The target was a PadR-like family transcriptional regulator from Vulcanisaeta.

Target sequence: MSQKALNRLMIKLTKENLWIYIVKLLMERPMYGYEIAKEIRERFNIDITNVGVYVVLYKMERDGLLETFISNGSKMYRLRPDTIELWLRARDFISSILKQVFNCGVDCGPGKT

Starting nanobody, numbered sequentially rather than by an antibody scheme: QVQLVESGGGSVQAGGSLRLSCAASGSSLSLFTMAWFRQAPGKGREGVAVIGSGTAYADAVKGRFTISQDNAKNTLYLQMNSLKPEDTAMYYCAAFVGRGSLSLNLEEVWYNYWGQGTQVTVSS

Predicted starting complex, target first:
Amino acid sequence: MSQKALNRLMIKLTKENLWIYIVKLLMERPMYGYEIAKEIRERFNIDITNVGVYVVLYKMERDGLLETFISNGSKMYRLRPDTIELWLRARDFISSILKQVFNCGVDCGPGKT
Amino acid sequence: QVQLVESGGGSVQAGGSLRLSCAASGSSLSLFTMAWFRQAPGKGREGVAVIGSGTAYADAVKGRFTISQDNAKNTLYLQMNSLKPEDTAMYYCAAFVGRGSLSLNLEEVWYNYWGQGTQVTVSS
Repeated sequence: MSQKALNRLMIKLTKENLWIYIVKLLMERPMYGYEIAKEIRERFNIDITNVGVYVVLYKMERDGLLETFISNGSKMYRLRPDTIELWLRARDFISSILKQVFNCGVDCGPGKT
Repeated sequence: QVQLVESGGGSVQAGGSLRLSCAASGSSLSLFTMAWFRQAPGKGREGVAVIGSGTAYADAVKGRFTISQDNAKNTLYLQMNSLKPEDTAMYYCAAFVGRGSLSLNLEEVWYNYWGQGTQVTVSS
């Protein structure tokens, strides 16, 4: 019932910032769009449609975070050089919030104060 | 902008050794998967060695070639021992933007950035 604020946070940190998960995937290898969509749902348990993932991929390409190329007749995605540094800055920002708000660093776990 | 410049190529007799270098600028090598490719006259470009969170080699060079990098010097190396005439090729340094641990791959299409190449010639 009264979980509205928590639900909003979870959406903001997953669906509305899908790029951080997409970068994580593409650091491992280039992928087709369908592979990215599959991995987002299976690895991170984010409930999003294929169309939703492709919208984010379009925005990321427009914003210069990734690029595309043709492999086996289909479009594959890979990162541009500056994207990893931006992603690491995002990690540092999230880590600082954990430290400042929840009195923990990278080792926040159940039962910690 | 990432730039890659190879050096250390040359001519040697079969059984000899060479060490190739690839100097990187514009970004740190520690952020990339790095590879050596080669192209013999009249043939396609083929993967030779890759280094990321681990290393992998083409079967034809295993035990003879060693890929390494020096992050302090931002430089990739290929130590080539027991060279054979079939190792004669233009050797290219390449970089993939990513540092994945699950799959080291020698597919040419993965790699964003390439050097201009350095020639290695092995005579019988």

All structures and binding effects described here were computed, not measured.

## Trial 1: Position 98

Gly98→Arg replaced a residue of the binder's CDR3 loop that grazed the target's Met27 and Ile84. When introduced, it was predicted to impair binding severely and was dropped. No reliable bound structure emerged, perhaps because a long, charged side chain could not fit beside these nonpolar residues.

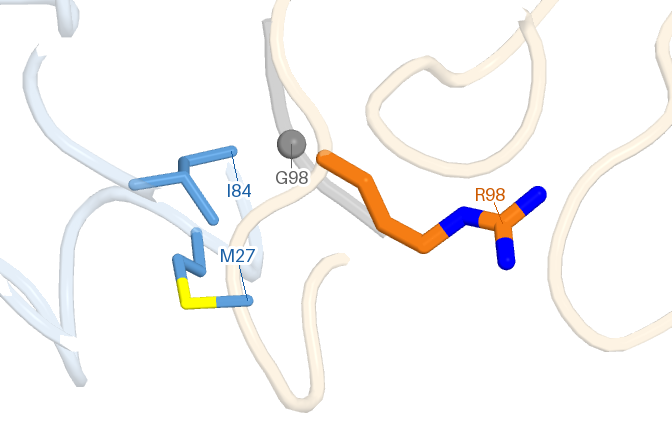
Gly98→Arg is overlaid on the earlier pose, with the old side chain gray, the new one orange, and target Met27 and Ile84 blue. Here and below, any dashes link polar atoms that lie close in one sampled model; the discussion ignores those that don't recur across predictions.

## Trial 2: Position 98 again

Gly98→Ala altered the same glycine near target Met27 and Ile84. The swap boosted predicted affinity and entered the working design. Ala98 lay lightly against the target from Leu26 to Pro30. Binder Gly100 gained a backbone hydrogen bond with target Glu28, and binder Trp110 reached target Met76, although the binder's Val2, Phe96 and Asn112 gave up contacts. A methyl group may have steadied the loop without crowding it.

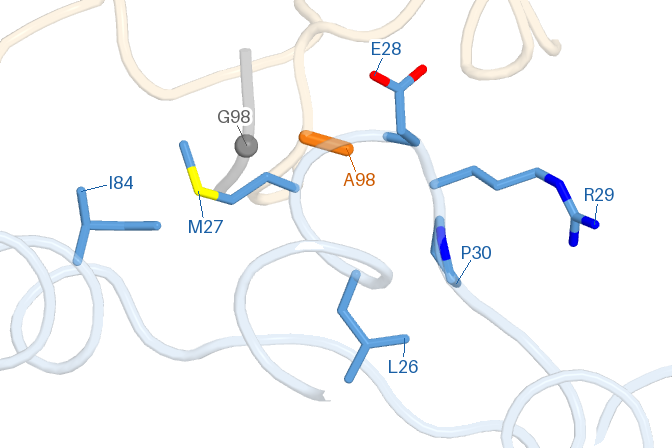
Gly98→Ala is shown with target Leu26 through Pro30 and Ile84.

## Trial 3: Positions 101 and 103

Ser101→Asp + Ser103→Leu changed two CDR3 serines, the first without a steady partner and the second brushing target Glu28 and Arg29. With both installed, the binder was modelled as far inferior and was set aside. It could not be placed with confidence. Aspartate may have repelled Glu28, but neither swap was tested alone.

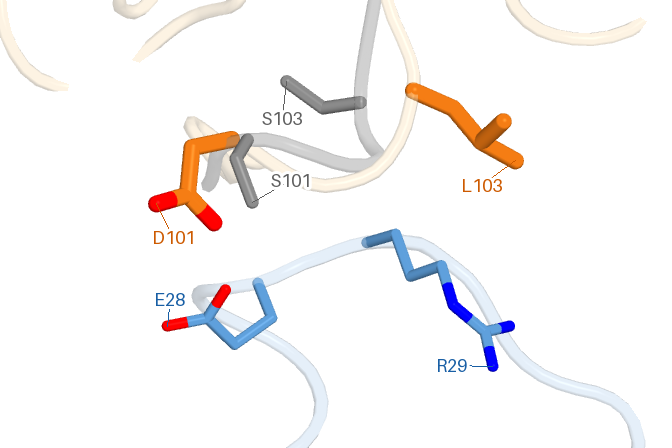
Ser101→Asp + Ser103→Leu is overlaid on the earlier pose beside target Glu28 and Arg29.

## Trial 4: Positions 27, 32 and 101

Ser27→Asp + Phe32→Arg + Ser101→Asn spanned two loops. In CDR1, Ser27 had skimmed target Pro81 and Phe32 had rested on it, while Ser101 had no lasting contact. For predicted binding, the set was highly detrimental and was discarded. No dependable complex formed in the model, and trading an aromatic ring for a charge beside proline was one possible cause.

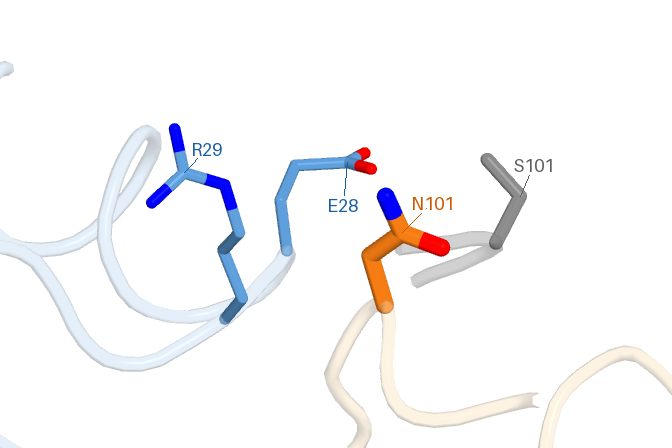
Ser101→Asn is overlaid on the earlier pose near target Glu28 and Arg29.

## Trial 5: Positions 100 and 110

Gly100→Ala + Trp110→Ser came next. The glycine backbone had hydrogen-bonded to those of target Met27 and Glu28. The tryptophan had covered target Pro30, Phe69 and Met76 and made a backbone hydrogen bond to Arg78. Together, the swaps greatly impaired computed binding and were not kept. The binding mode became uncertain. Loss of the broad indole surface, reduced backbone freedom, or both could have been responsible.

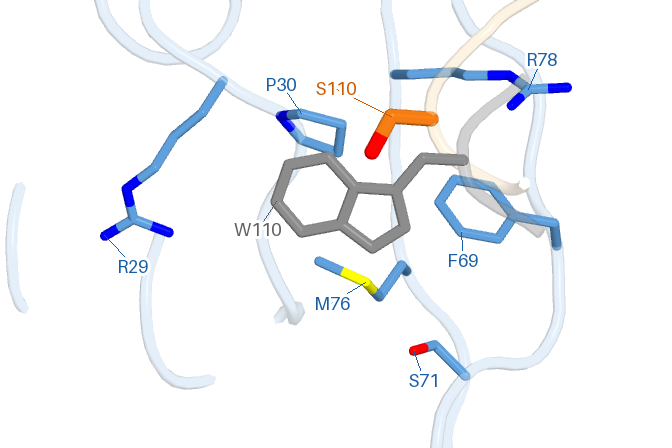
Trp110→Ser is shown with target Arg29, Pro30, Phe69, Ser71, Met76 and Arg78.

## Trial 6: Positions 97 and 102

Val97→Thr + Leu102→Gly replaced a CDR3 valine nestled against target Leu79, Pro81 and Ile84, and a leucine lying on target Arg29. The pair raised predicted affinity and joined the working design. Thr97 touched target Leu79, Arg80 and Ile84 and hydrogen-bonded to the Leu79 backbone, while Gly102 only skirted target Glu28 and Arg29. Threonine adds a hydroxyl within valine's shape, a plausible advantage, though the glycine may also have contributed.

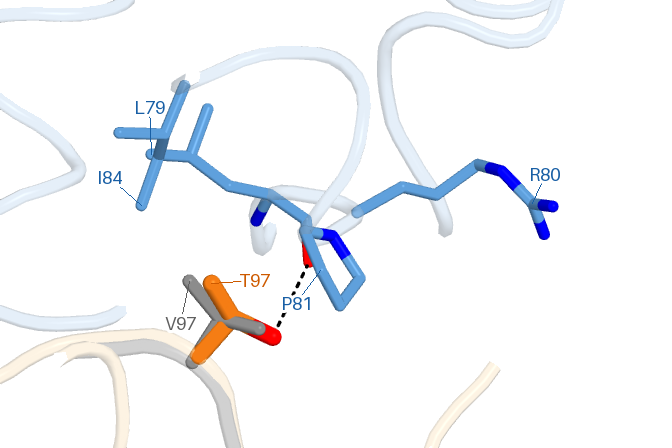
Val97→Thr is shown with target Leu79, Arg80, Pro81 and Ile84.

## Trial 7: Position 113

Tyr113→Phe removed the hydroxyl from a CDR3 ring resting on target Pro81. With it installed, the binder was predicted to be about equivalent, so tyrosine stayed. Phenylalanine met the same proline, suggesting that the hydroxyl added little.

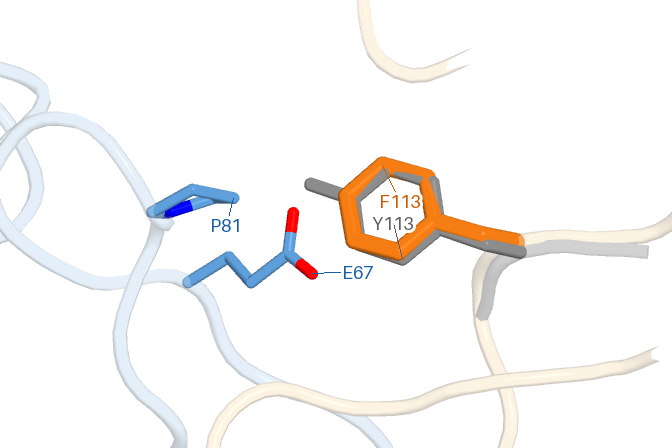
Tyr113→Phe is shown with target Glu67 and Pro81.

## Trial 8: Positions 31, 109 and 113

Leu31→Ile + Val109→Pro + Tyr113→Ser changed residues touching target Ile84, Phe69 and Pro81, respectively. The Val109 backbone also bonded to target Arg78. For modelled binding, the combination was roughly neutral and was not adopted. Ile31 touched both Pro81 and Ile84, Pro109 preserved valine's contacts, and Ser113 let go of the target. Binder Glu107 and Trp110 gained hydrogen bonds to target Ser71, so gains and losses may have cancelled.

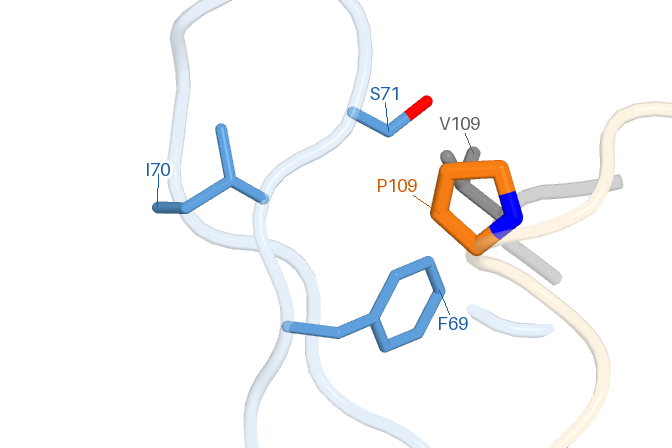
Val109→Pro is shown with target Phe69, Ile70 and Ser71.

## Trial 9: Positions 31, 97 and 111

Leu31→Ala + Thr97→Ser + Tyr111→Leu shortened three side chains. Leu31 had leaned on target Ile84, Thr97 had bonded to target Leu79 while touching Arg80 and Ile84, and Tyr111 had grazed target Arg78. The swaps were predicted to weaken binding sharply and were abandoned. No convincing arrangement was found, possibly because too much packing surface disappeared at once.

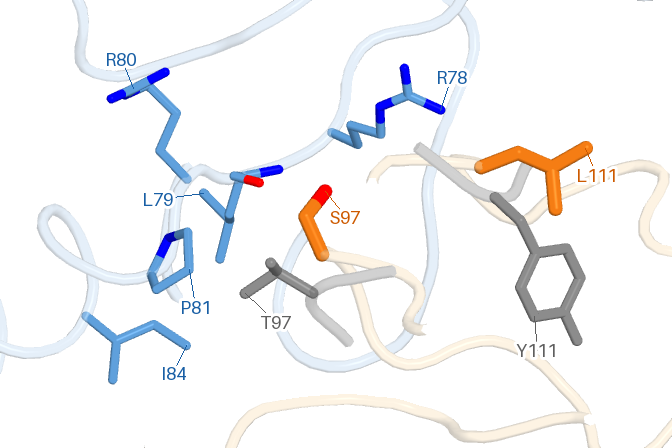
Thr97→Ser + Tyr111→Leu is overlaid on the earlier pose with target Arg78 through Pro81 and Ile84.

## Trial 10: Position 97

Thr97→Ile replaced only the threonine bonded to the target's Leu79 backbone. The swap compromised predicted affinity, and threonine remained. Isoleucine lay against target Leu79, Arg80, Pro81 and Ile84 but lacked the hydrogen bond. That bond, or threonine's smaller size, apparently mattered more than added nonpolar contact.

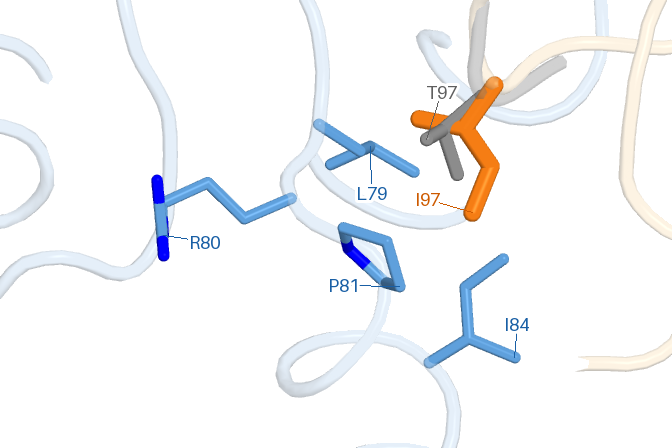
Thr97→Ile is shown with target Leu79, Arg80, Pro81 and Ile84.

## Trial 11: Position 54

Gly54→Ser altered a CDR2 residue with no persistent target contact. The resulting binder was computed to be about equivalent, and the working design stood. Serine found no partner either, probably because it lay outside the interface.

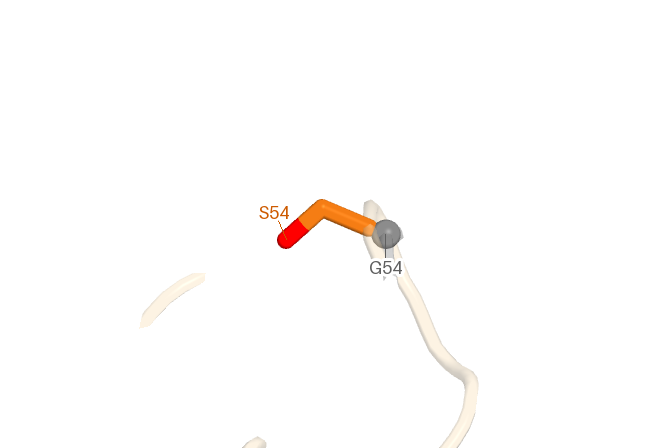
Gly54→Ser is shown with no target residue close enough to draw.

## Trial 12: Positions 103 and 113

Ser103→Ala + Tyr113→Phe removed hydroxyls from residues then resting on target Arg29 and Pro81, respectively. For predicted binding, the pair was essentially neutral and was not taken up. Both contacts persisted, implying that neither required a hydroxyl.

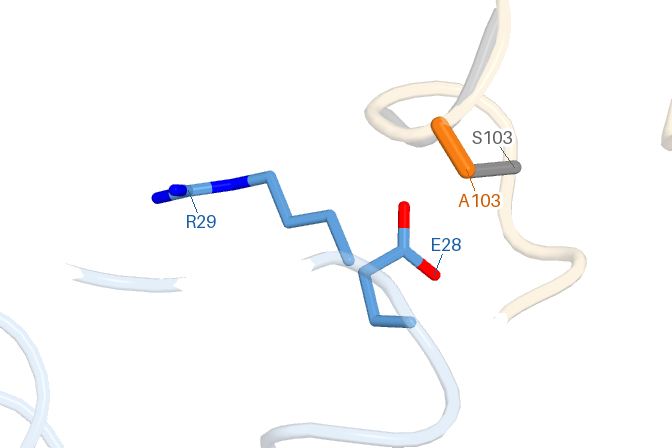
Ser103→Ala is shown with target Glu28 and Arg29.

## Trial 13: Position 97 again

Thr97→Asp put a charge where threonine had bonded to target Leu79 and touched Arg80 and Ile84. When introduced, it severely impaired modelled binding and was rejected. No trustworthy complex resulted. Charged aspartate cannot donate a side-chain hydrogen bond and was probably costly to bury here.

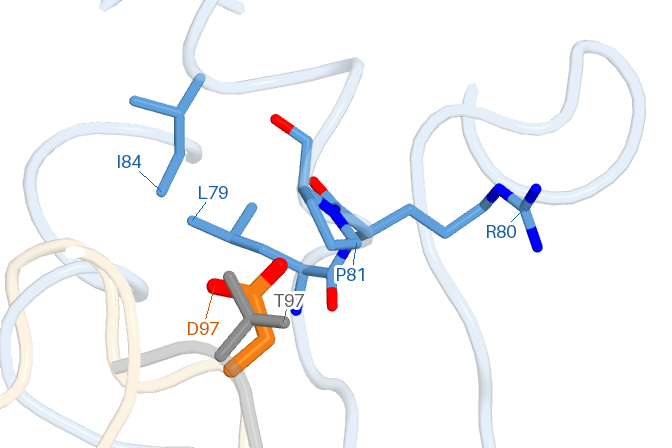
Thr97→Asp is overlaid on the earlier pose with target Leu79, Arg80, Pro81 and Ile84.

## Trial 14: Positions 96, 103 and 113

Phe96→Leu + Ser103→Ala + Tyr113→Phe changed CDR3 residues lying against target Pro30, Arg29 and Pro81, respectively. The set boosted predicted affinity, and all three entered the working design. Each kept its partner. Binder Val2 regained target Pro81, binder Ala98 settled against target Met27, and binder Asn112 recovered its bond to the target's Leu79 backbone, although Thr97 lost contact with target Ile84. Since the other two swaps were neutral in trial 12, Leu96 appeared to make the difference in this background, perhaps by letting the loop seat more closely.

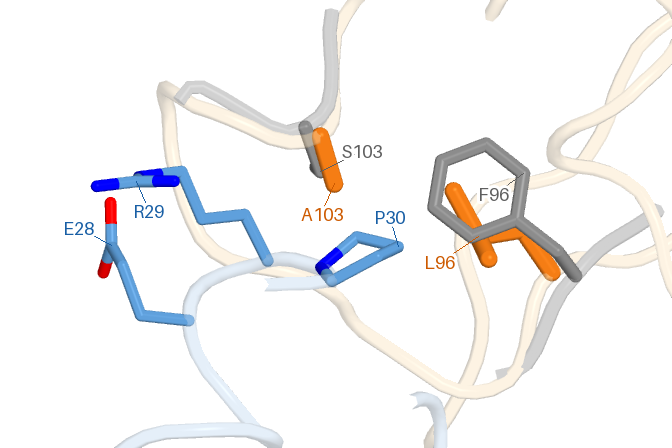
Phe96→Leu + Ser103→Ala is shown with target Glu28, Arg29 and Pro30.

## Trial 15: Positions 32, 96 and 113

Phe32→Ala + Leu96→Asn + Phe113→Ile replaced two rings on target Pro81, the first also touching Ile84, and the leucine on target Pro30. With these installed, the binder was predicted to be far inferior and was not retained. Its placement was unresolved. Nonpolar cover over both prolines may have suffered, but no single swap could be blamed.

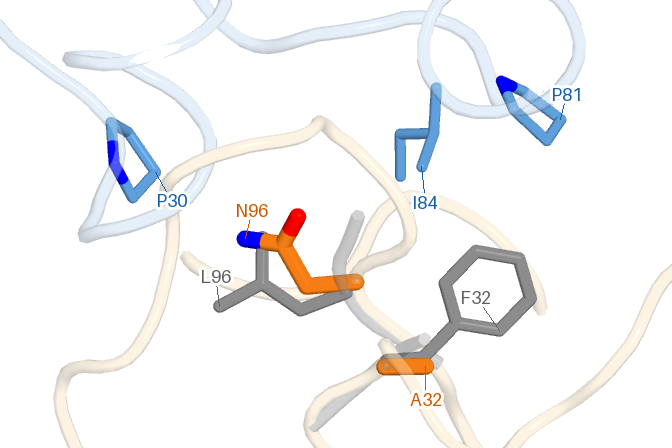
Phe32→Ala + Leu96→Asn is overlaid on the earlier pose with target Pro30, Pro81 and Ile84.

## Trial 16: Position 99

Arg99→Gly changed a CDR3 residue whose backbone bonded to that of target Met27. For computed binding, it was strongly detrimental, so arginine stayed. Gly99 lost the bond and merely brushed target Met27 and Ile84. Binder Ala98 and Val2 also lost their packing, though Thr97 regained target Ile84. Glycine probably loosened the loop, showing how a backbone contact can depend on a side chain.

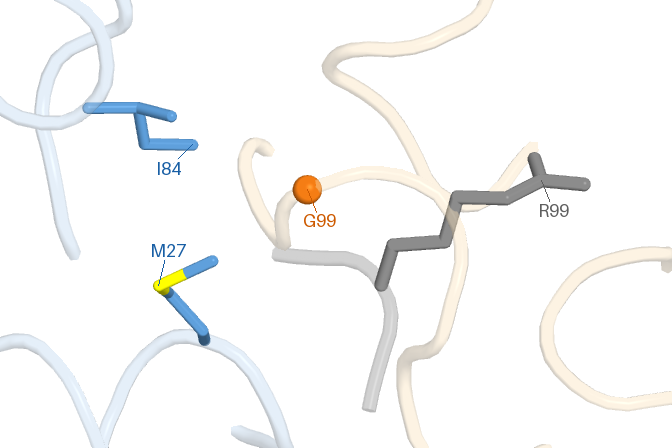
Arg99→Gly is shown near target Met27 and Ile84, with the old binder overlaid on the new pose.

## Trial 17: Position 111

Tyr111→Asp replaced a CDR3 ring in only marginal contact with target Arg78. The swap was predicted to impair binding greatly and was dropped. No reliable bound structure remained. So slight a contact did not explain the loss, though the ring may have supported the loop's own fold.

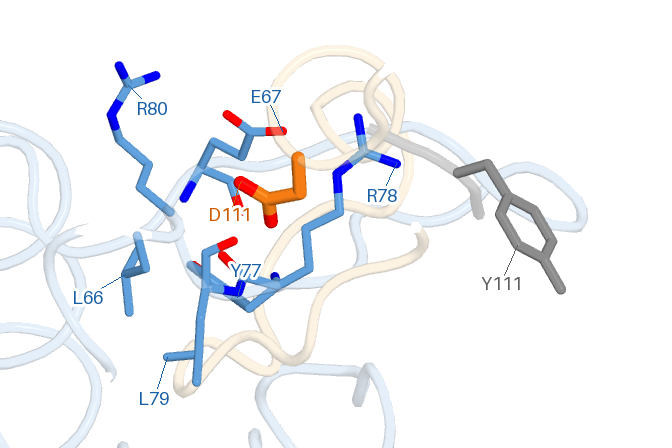
Tyr111→Asp is overlaid on the earlier pose with target Leu66, Glu67 and Tyr77 through Arg80.

## Trial 18: Position 100

Gly100→Arg altered the glycine bonded to the backbones of target Met27 and Glu28. The swap heavily compromised predicted affinity, and glycine was kept. The model yielded no credible complex. Close backbone pairing may have left no room for arginine or required a conformation favoring glycine.

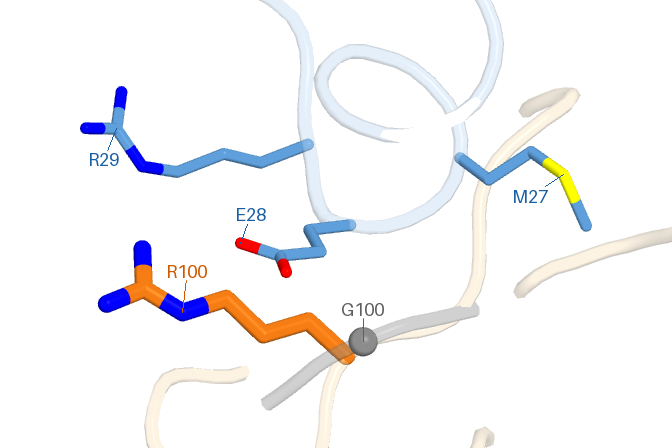
Gly100→Arg is shown with target Met27, Glu28 and Arg29.

## The resulting design

The best design came from trial 14 and carried Phe96→Leu + Val97→Thr + Gly98→Ala + Leu102→Gly + Ser103→Ala + Tyr113→Phe. It was predicted to bind far better than the starting nanobody, through a confidently modelled interface.

Final sequence: QVQLVESGGGSVQAGGSLRLSCAASGSSLSLFTMAWFRQAPGKGREGVAVIGSGTAYADAVKGRFTISQDNAKNTLYLQMNSLKPEDTAMYYCAALTARGSGALNLEEVWYNFWGQGTQVTVSS

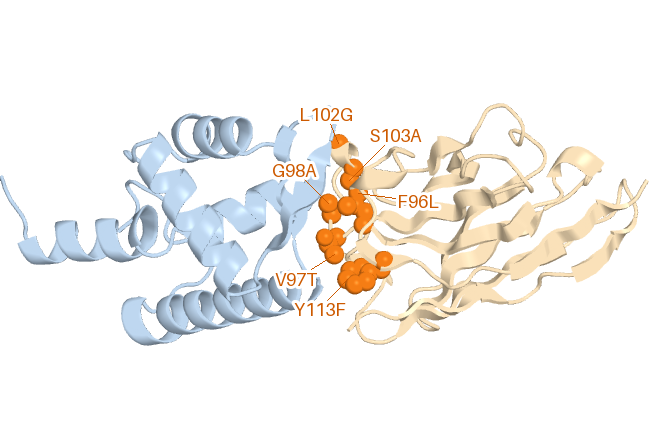
The final complex is shown with the target pale blue, the binder pale orange, and side chains differing from the start as orange spheres.

The predictions favored an interface carried mainly by CDR3. The backbone of binder residues 99 to 102 hydrogen-bonded to the target's Met27–Glu28 segment, with alanine preferred at 98, arginine over glycine at 99, and glycine at 100. Threonine suited position 97, where it could both pack and bond to the target's Leu79 backbone.

Around these bonds, the favored design placed nonpolar side chains: Leu96 on target Pro30, Trp110 across target Pro30, Phe69 and Met76, and Leu31, Phe32 and Phe113 over the target's Pro81 and Ile84 patch. The backbones of binder Val109 and Trp110 held target Arg78, and binder Asn112 bonded to target Glu67 and Leu79. Binder positions 54, 103 and 113 tolerated conservative changes. The predictions disfavored arginine at 98 or 100, aspartate at 97 or 111, and combinations that stripped away the rings of Phe32 or Trp110.